# Side-chain swaps in a minibinder against an AAA domain

The target is a eukaryotic ATPase dynein-related AAA domain-containing protein.

Target sequence: MLASDEDLLQWMAQKAYLGQDMFLIGDPGPHLRNAALRFAAQTGRETEYIGITRDTTEADLKQRREISNGQLVFHNAPAVEAALKGRLLILEGVQKAERNILPLLNNLLENREMTLEDGSFLMAPGREEEIRSSGGRQLLPVSRKFLAIAIGLPVPTYPGIALDPPLRSRFAARRVEGDTGTRFPGGWRWTNFPIGYA

Starting binder: SELEEKYARMSLEELRAELREIVEFLERAGEDEAVEEAIEIAREQMRILEVMERNGPSDDPLEKLALKVVIKHLAQLMMFREYIERLQRQ

Computed backbone of the complex, before any changes:
């Protein structure tokens, strides 16, 4: 494992401990996805994965309907499973998200909120009393362990849609150079500081 | 390292005190981009320790990893401080 990979994992550990969702930005390739998976393995976290494309729909993010034994059944999408069970959600290709699904993503990531197709409502933990007074919905608290890692290409260097400023401000963002490995060891950049060490 | 071993034996409160002293020193060192960056790193480590104190004891692998990283950063920050002190004596 490269020293730059260890530095990234250490950075991820601290952001995750603070409950900060992460946005990893870098060149195409599997290295950022692999870093997220390695982080999950080191911390004993189960993962859920969504590869976002221009064809991604709300059903890919919420629930899919099915009739089973004469009953309407809903199957949770990976994002909903991660939110409910406190898993690490890996969202790859966020720069490809079409504007019709961005509000859904923004609301989940910014507010930990989502209206589900079965009539229930995902909500931030600790808000049950406030929301319960507003209706008869089944309220499902998002796990306090829920965490998201978004992965995307730098825009406009690559085609895509930059994240909205409010959503971007919720992430701990990190630009990671691909395979070059030229980062300063120790996770710390000492700009304008003339250190002659490797 | 020896610094990391030293810090690994400290309590969370003692680690925060060490970071606080480094921040106070760096704030007096002047306005320099590297110094400002070091202060930001130090304050984040203090915030992490504060959260750990509020949470209480845990066997969580994430907390153990985050604390290991706090200790690594503290050692690096002390080395940075010692470097600045050496330059100030020249």
């Amino acid at each position: 494992m490269l020293a730059s990979d260890e530095d990234l994992l250490q950075w991820m550990a601290q952001k995750a401990y603070l409950g900060q969702d992460m946005f990893l930005i870098g060149d195409p390739g599997p290295h950022l996805r692999n870093a997220a998976l390695r982080f999950a393995a080191q911390t004993g976290r189960e993962t859920e994965y969504i590869g976002i494309t221009r064809d991604t729909t709300e059903a890919d993010l919420k629930q899919r309907r099915e009739i089973s034994n004469g009953q309407l059944v809903f199957h949770n999408a990976p994002a909903v499973e991660a939110a409910l069970k406190g898993r690490l959600l890996i969202l790859e290709g966020v720069q490809k998200a079409e504007r019709n699904i961005l509000p859904l993503l923004n609301n989940l990531l910014e507010n930990r909120e989502m209206t589900l197709e079965d009539g229930s409502f995902l909500m931030a933990p600790g808000r049950e009393e406030e929301i319960r007074s507003s209706g008869g919905r089944q309220l499902l608290p998002v796990s306090r362990k829920f965490l998201a890692i978004a992965i995307g290409l730098p825009v406009p260097t690559y085609p895509g849609i930059a994240l909205d400023p409010p959503l971007r401000s919720r992430f701990a963002a990190r630009r990671v150079e691909g395979d070059t490995g030229t980062r300063f060891p120790g996770g710390w950049r000492w700009t304008n500081f003339p250190i002659g060490y490797a | 390292s020896e610094l990391e071993e030293k810090y690994a034996r400290m309590s969370l409160e003692e680690l925060r005190a060490e970071l606080r002293e480094i921040v106070e020193f760096l704030e007096r060192a002047g306005e320099d981009e590297a110094v400002e960056e070091a202060i930001e790193i130090a304050r984040e480590q203090m915030r992490i320790l504060e959260v750990m104190e509020r949470n209480g004891p845990s066997d969580d692998p994430l907390e153990k990893l985050a604390l290991k990283v706090v200790i690594k950063h503290l050692a690096q920050l002390m080395m940075f401080r010692e470097y600045i002190e050496r330059l100030q004596r020249q």

All structures and outcomes here are in silico predictions, with binding judged by how a model scores the interface.

## Round 1: alanine 38 to phenylalanine

Problem: What follows from swapping alanine 38 to phenylalanine in binder helix 3?

Solution: The variant is level with the parent sequence by the score. Ala38 had no steady partner, whereas the ring meets target Arg189, Trp190 and Phe193. Binder Phe80 loses target Trp190, so gains and losses may cancel. The swap is dropped.

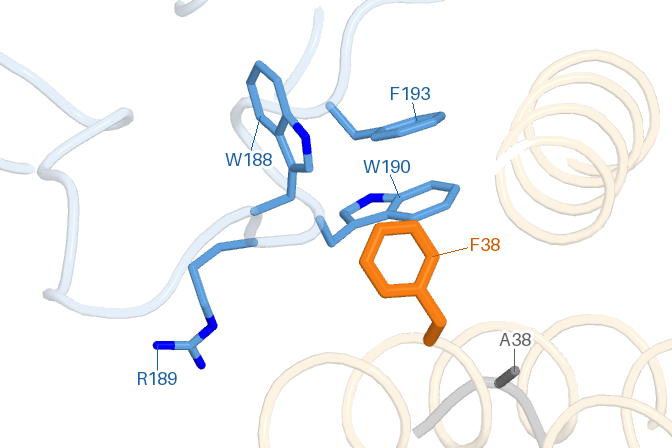
Alanine 38 to phenylalanine near target Arg189, Trp190 and Phe193, with the old side chain gray, the new orange and target residues blue. Only one of the repeated predictions is pictured each time, with dashes for its possible hydrogen bonds; only those that persist from model to model count as bonds in the text.

## Round 2: glutamate 33 to alanine, valine 69 to histidine

Problem: How does the binder fare with glutamate 33 to alanine (helix 3) and valine 69 to histidine (helix 4)?

Solution: The score shows a tie, so neither stays. Position 33 has no stable contact either way. His69 retains valine's contacts with target Gln10 and Gln14, hydrogen-bonds to Gln10 and reaches Trp11, but some packing elsewhere disappears.

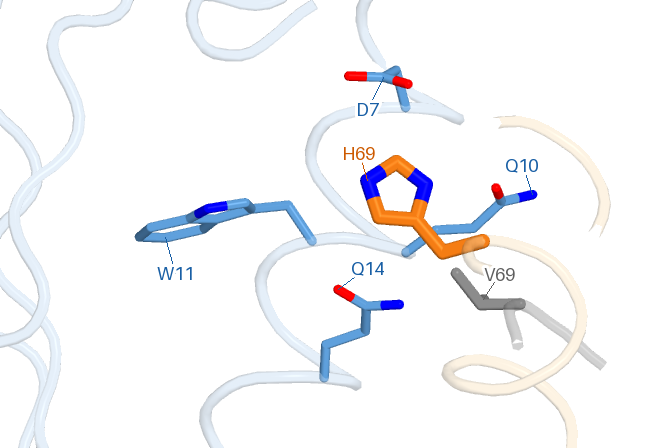
Valine 69 to histidine beside target Gln10, Trp11 and Gln14.

## Round 3: methionine 52 to tyrosine, valine 69 to histidine

Problem: What if valine 69 to histidine accompanies methionine 52 to tyrosine in helix 3?

Solution: This pair scores on a par with the parent sequence and is set aside. Flexible Met52 lay against target Tyr17, which the stiffer tyrosine only grazes. His69 still meets target Gln10 and Gln14 as the binder repositions.

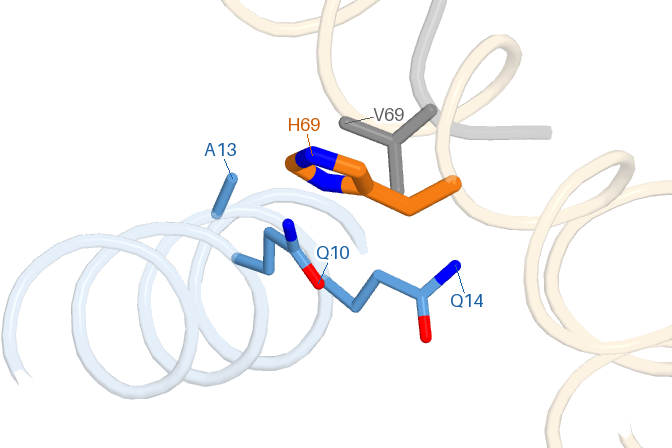
Valine 69 to histidine with target Gln10, Ala13 and Gln14.

## Round 4: alanine 66 to leucine

Problem: What does alanine 66 to leucine do in helix 4?

Solution: It is inferior by the score and is discarded. Ala66 touched target Tyr17 and hydrogen-bonded to Gln14 through its backbone. Leucine contacts both, plus Ala13, but loses that bond. The binder moves and its Leu62 leaves target Ala13 and Ala16, suggesting too little room for the added bulk.

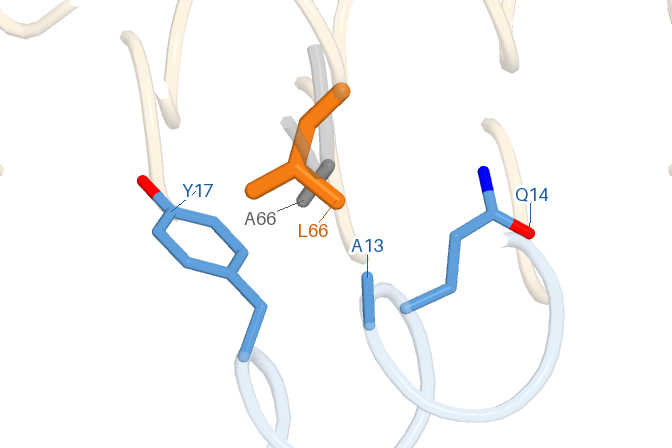
Alanine 66 to leucine beside target Ala13, Gln14 and Tyr17.

## Round 5: lysine 72 to asparagine, histidine 73 to methionine

Problem: What comes of lysine 72 to asparagine with histidine 73 to methionine, both in helix 4?

Solution: The score is essentially unchanged, and the parent sequence stands. The shorter Asn72 gives up lysine's hydrogen bond to target Gln10, which therefore seems dispensable. With the binder reseated, position 73 trades a faint contact with target Gln14 for one with Trp188.

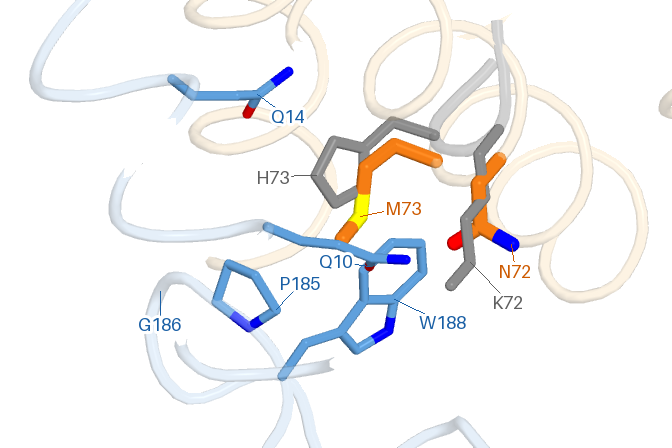
Lysine 72 to asparagine and histidine 73 to methionine near target Gln10, Gln14 and Trp188.

## Round 6: glutamate 33 to leucine, glutamate 37 to aspartate

Problem: How do glutamate 33 to leucine and glutamate 37 to aspartate affect helix 3's performance?

Solution: By the score they are neutral, and both are dropped. Position 33 again finds no partner, and Asp37 loses glutamate's glancing contact with target Trp188 and Trp190. Both positions appear peripheral.

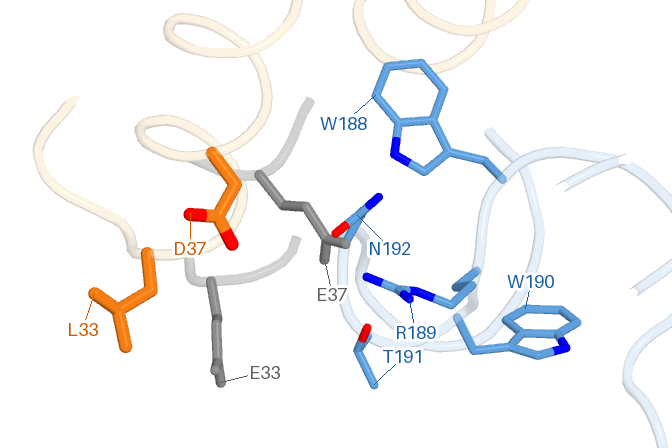
Glutamate 33 to leucine and glutamate 37 to aspartate near target Trp188, Arg189 and Trp190.

## Round 7: isoleucine 48 to histidine

Problem: What is the effect of isoleucine 48 to histidine in helix 3?

Solution: The score rates it inferior, so isoleucine stays. Ile48 nestled against target Gln14, Tyr17 and Leu18. Histidine adds a hydrogen bond to the Gln14 backbone but loses Tyr17. A polar ring probably suits this largely hydrophobic patch less well.

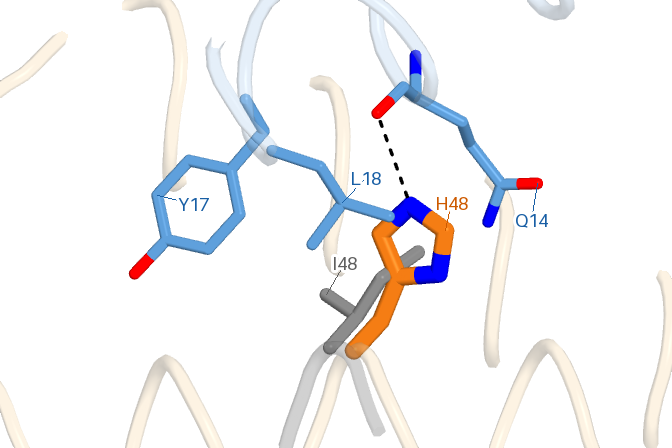
Isoleucine 48 to histidine among target Gln14, Tyr17 and Leu18.

## Round 8: alanine 34 to valine

Problem: Where does alanine 34 to valine, in helix 3, leave the design?

Solution: It matches the parent sequence by the score and is not kept. Valine reaches target Phe193, where alanine had no lasting contact, but this small hydrophobic addition seems to matter little.

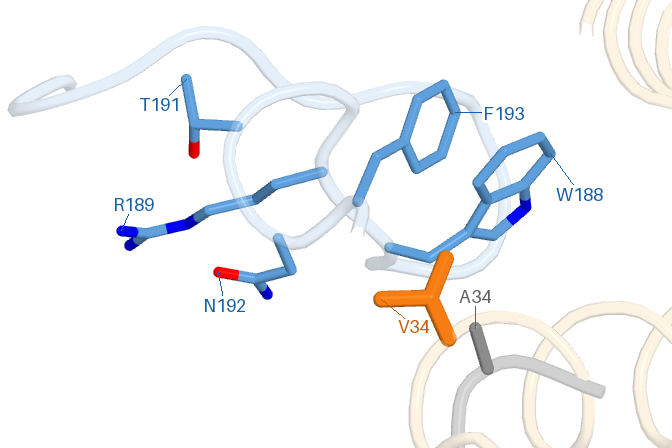
Alanine 34 to valine near target Trp188, Asn192 and Phe193.

## Round 9: leucine 62 to lysine

Problem: What happens with leucine 62 to lysine, early in helix 4?

Solution: The variant is far inferior by the score and is rejected. Leu62 filled a hydrophobic site formed by target Ala13, Ala16, Tyr17, Phe39 and Thr43. Lysine abandons it and brings a positive charge near target Arg45, and the binder shifts. Lost packing and repulsion likely both contribute.

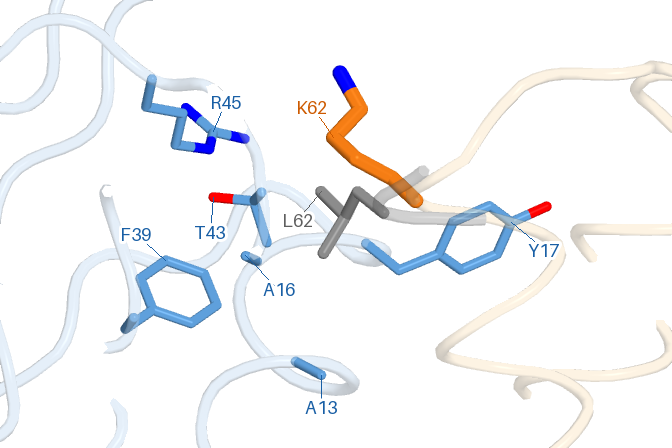
Leucine 62 to lysine with target Ala13, Ala16, Tyr17, Phe39, Thr43 and Arg45.

## Round 10: isoleucine 41 to leucine, glutamine 76 to alanine

Problem: How does isoleucine 41 to leucine (helix 3) fare alongside glutamine 76 to alanine (helix 4)?

Solution: The score barely moves, and neither is retained. Position 41 switches from target Trp188 to Trp190, and Ala76 settles against Trp190, which glutamine only brushed. This aromatic loop seems to accept several nonpolar arrangements.

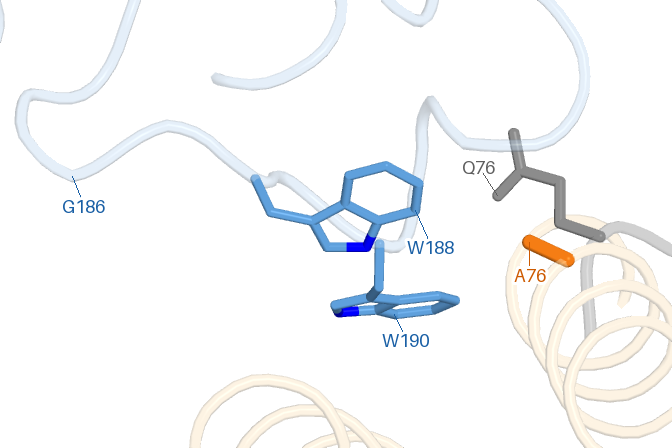
Glutamine 76 to alanine beside target Trp188 and Trp190.

## Round 11: glutamate 63 to aspartate

Problem: What results from glutamate 63 to aspartate in helix 4?

Solution: It is superior by the score and becomes the parent sequence. Aspartate keeps the charge on a shorter side chain and, like glutamate, rests against target Tyr17. Binder Lys72 loses its hydrogen bond to target Gln10. These contacts do not explain the gain.

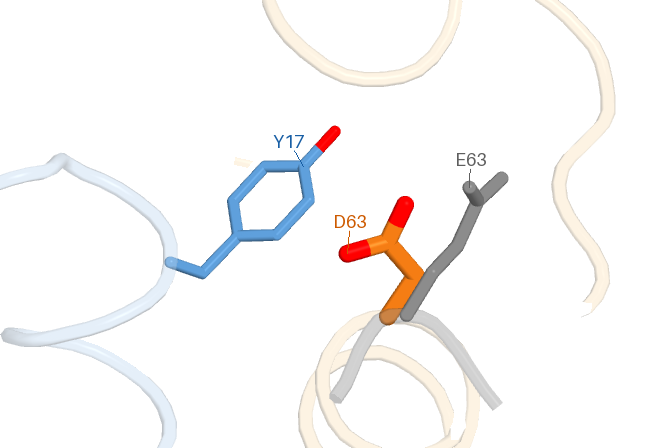
Glutamate 63 to aspartate beside target Tyr17.

## Round 12: glutamate 44 to lysine, leucine 62 to valine

Problem: What follows from glutamate 44 to lysine (helix 3) plus leucine 62 to valine (helix 4)?

Solution: By the score the pair is greatly inferior, and it is discarded. The binder cannot be placed reliably, so its new contacts are unknown. Reversing Glu44's charge would break its salt bridge with target Lys15, and valine may underfill leucine's site. Either or both could be responsible.

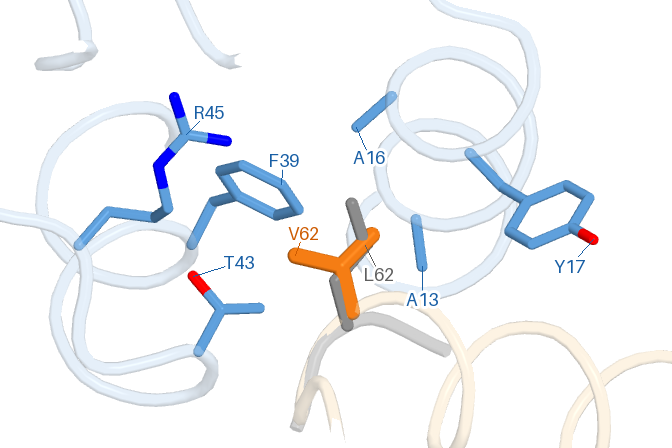
Leucine 62 to valine with target Ala13, Ala16, Tyr17, Phe39 and Thr43.

## Round 13: valine 69 to phenylalanine, phenylalanine 80 to leucine

Problem: How does the design respond to valine 69 to phenylalanine with phenylalanine 80 to leucine, both in helix 4?

Solution: It scores as markedly inferior, so both are dropped. Phe69 still meets target Gln10 and Gln14, but the binder moves, and Leu80 has no steady contact where phenylalanine engaged the target's aromatic loop. Losing that ring is a plausible cause, though neither swap is tested alone.

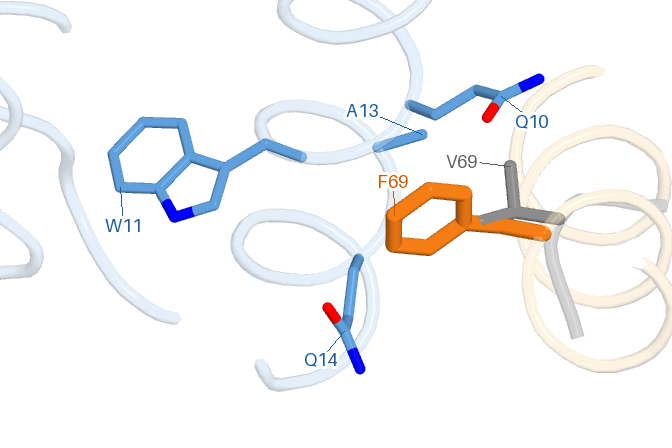
Valine 69 to phenylalanine near target Gln10, Ala13 and Gln14.

## Round 14: glutamine 45 to asparagine, glutamine 76 to serine

Problem: What comes of glutamine 45 to asparagine (helix 3) with glutamine 76 to serine (helix 4)?

Solution: The score finds this variant superior, and both swaps enter the parent sequence. Asn45 preserves the hydrogen bond to target Gln14. Gln76 leaned on target Trp190, while serine only skims Trp190, Phe193 and Pro194. Binder Asp60 gains a salt bridge to target Lys145, and binder His73 a hydrogen bond to target Gln10. Shorter side chains may permit this fit, but neither swap can be credited separately.

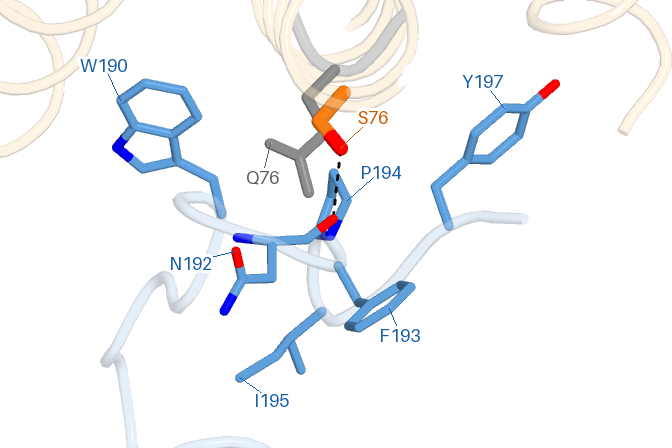
Glutamine 76 to serine near target Trp190, Phe193 and Pro194.

## Round 15: leucine 65 to valine

Problem: What does leucine 65 to valine do in helix 4?

Solution: The two versions are comparable by the score, so leucine remains. Position 65 exchanges target Ala13 for Thr43, and binder Leu62 also loses Ala13. Either hydrophobic side chain seems acceptable here.

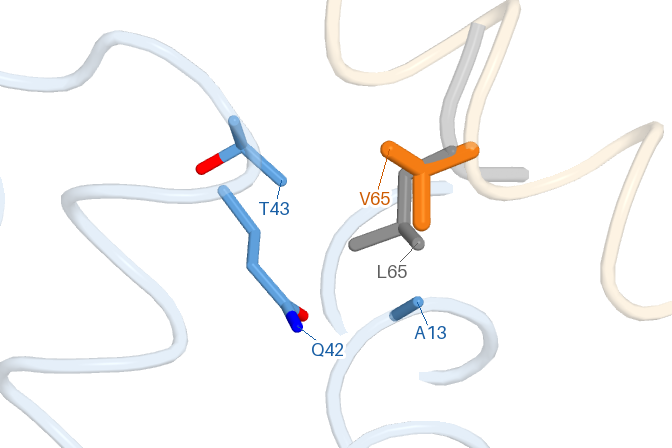
Leucine 65 to valine near target Ala13, Gln42 and Thr43.

## The final design and what the target wants

The best design comes from round 14 and carries glutamine 45 to asparagine, glutamate 63 to aspartate and glutamine 76 to serine. It is superior to the start by the score, with a confidently predicted interface.

Final binder: SELEEKYARMSLEELRAELREIVEFLERAGEDEAVEEAIEIARENMRILEVMERNGPSDDPLDKLALKVVIKHLASLMMFREYIERLQRQ

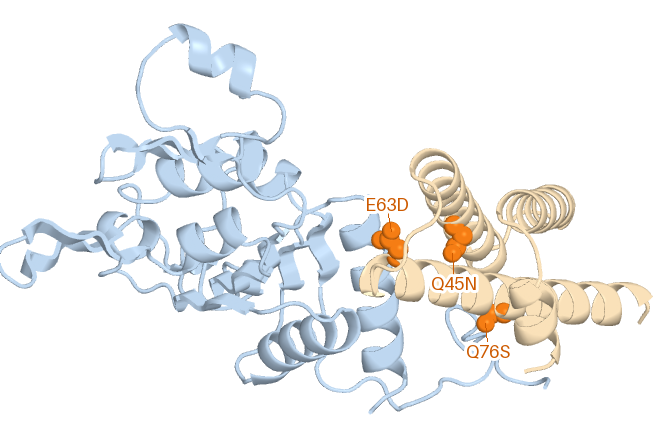
The final complex, with the target pale blue, the binder pale orange and side chains that differ from the start as orange spheres.

The predictions favor a hydrophobic core around target Tyr17: binder Leu62 in the site beside target Phe39, binder Ile48 against target Leu18, and a small residue at binder position 66. They also support keeping binder Phe80 against target Trp188 and Trp190, and binder Glu44 opposite target Lys15, although both are altered only in paired swaps.

Around that core, they favor the short polar binder residues Asp63 and, as a pair, Asn45 and Ser76. Binder positions 33, 34, 37, 38, 41, 65, 72 and 73 tolerate the swaps tried, and extra contacts there bring no predicted gain in binding. The changes to avoid are positive charge at binder position 62, a polar ring at 48 and added bulk at 66.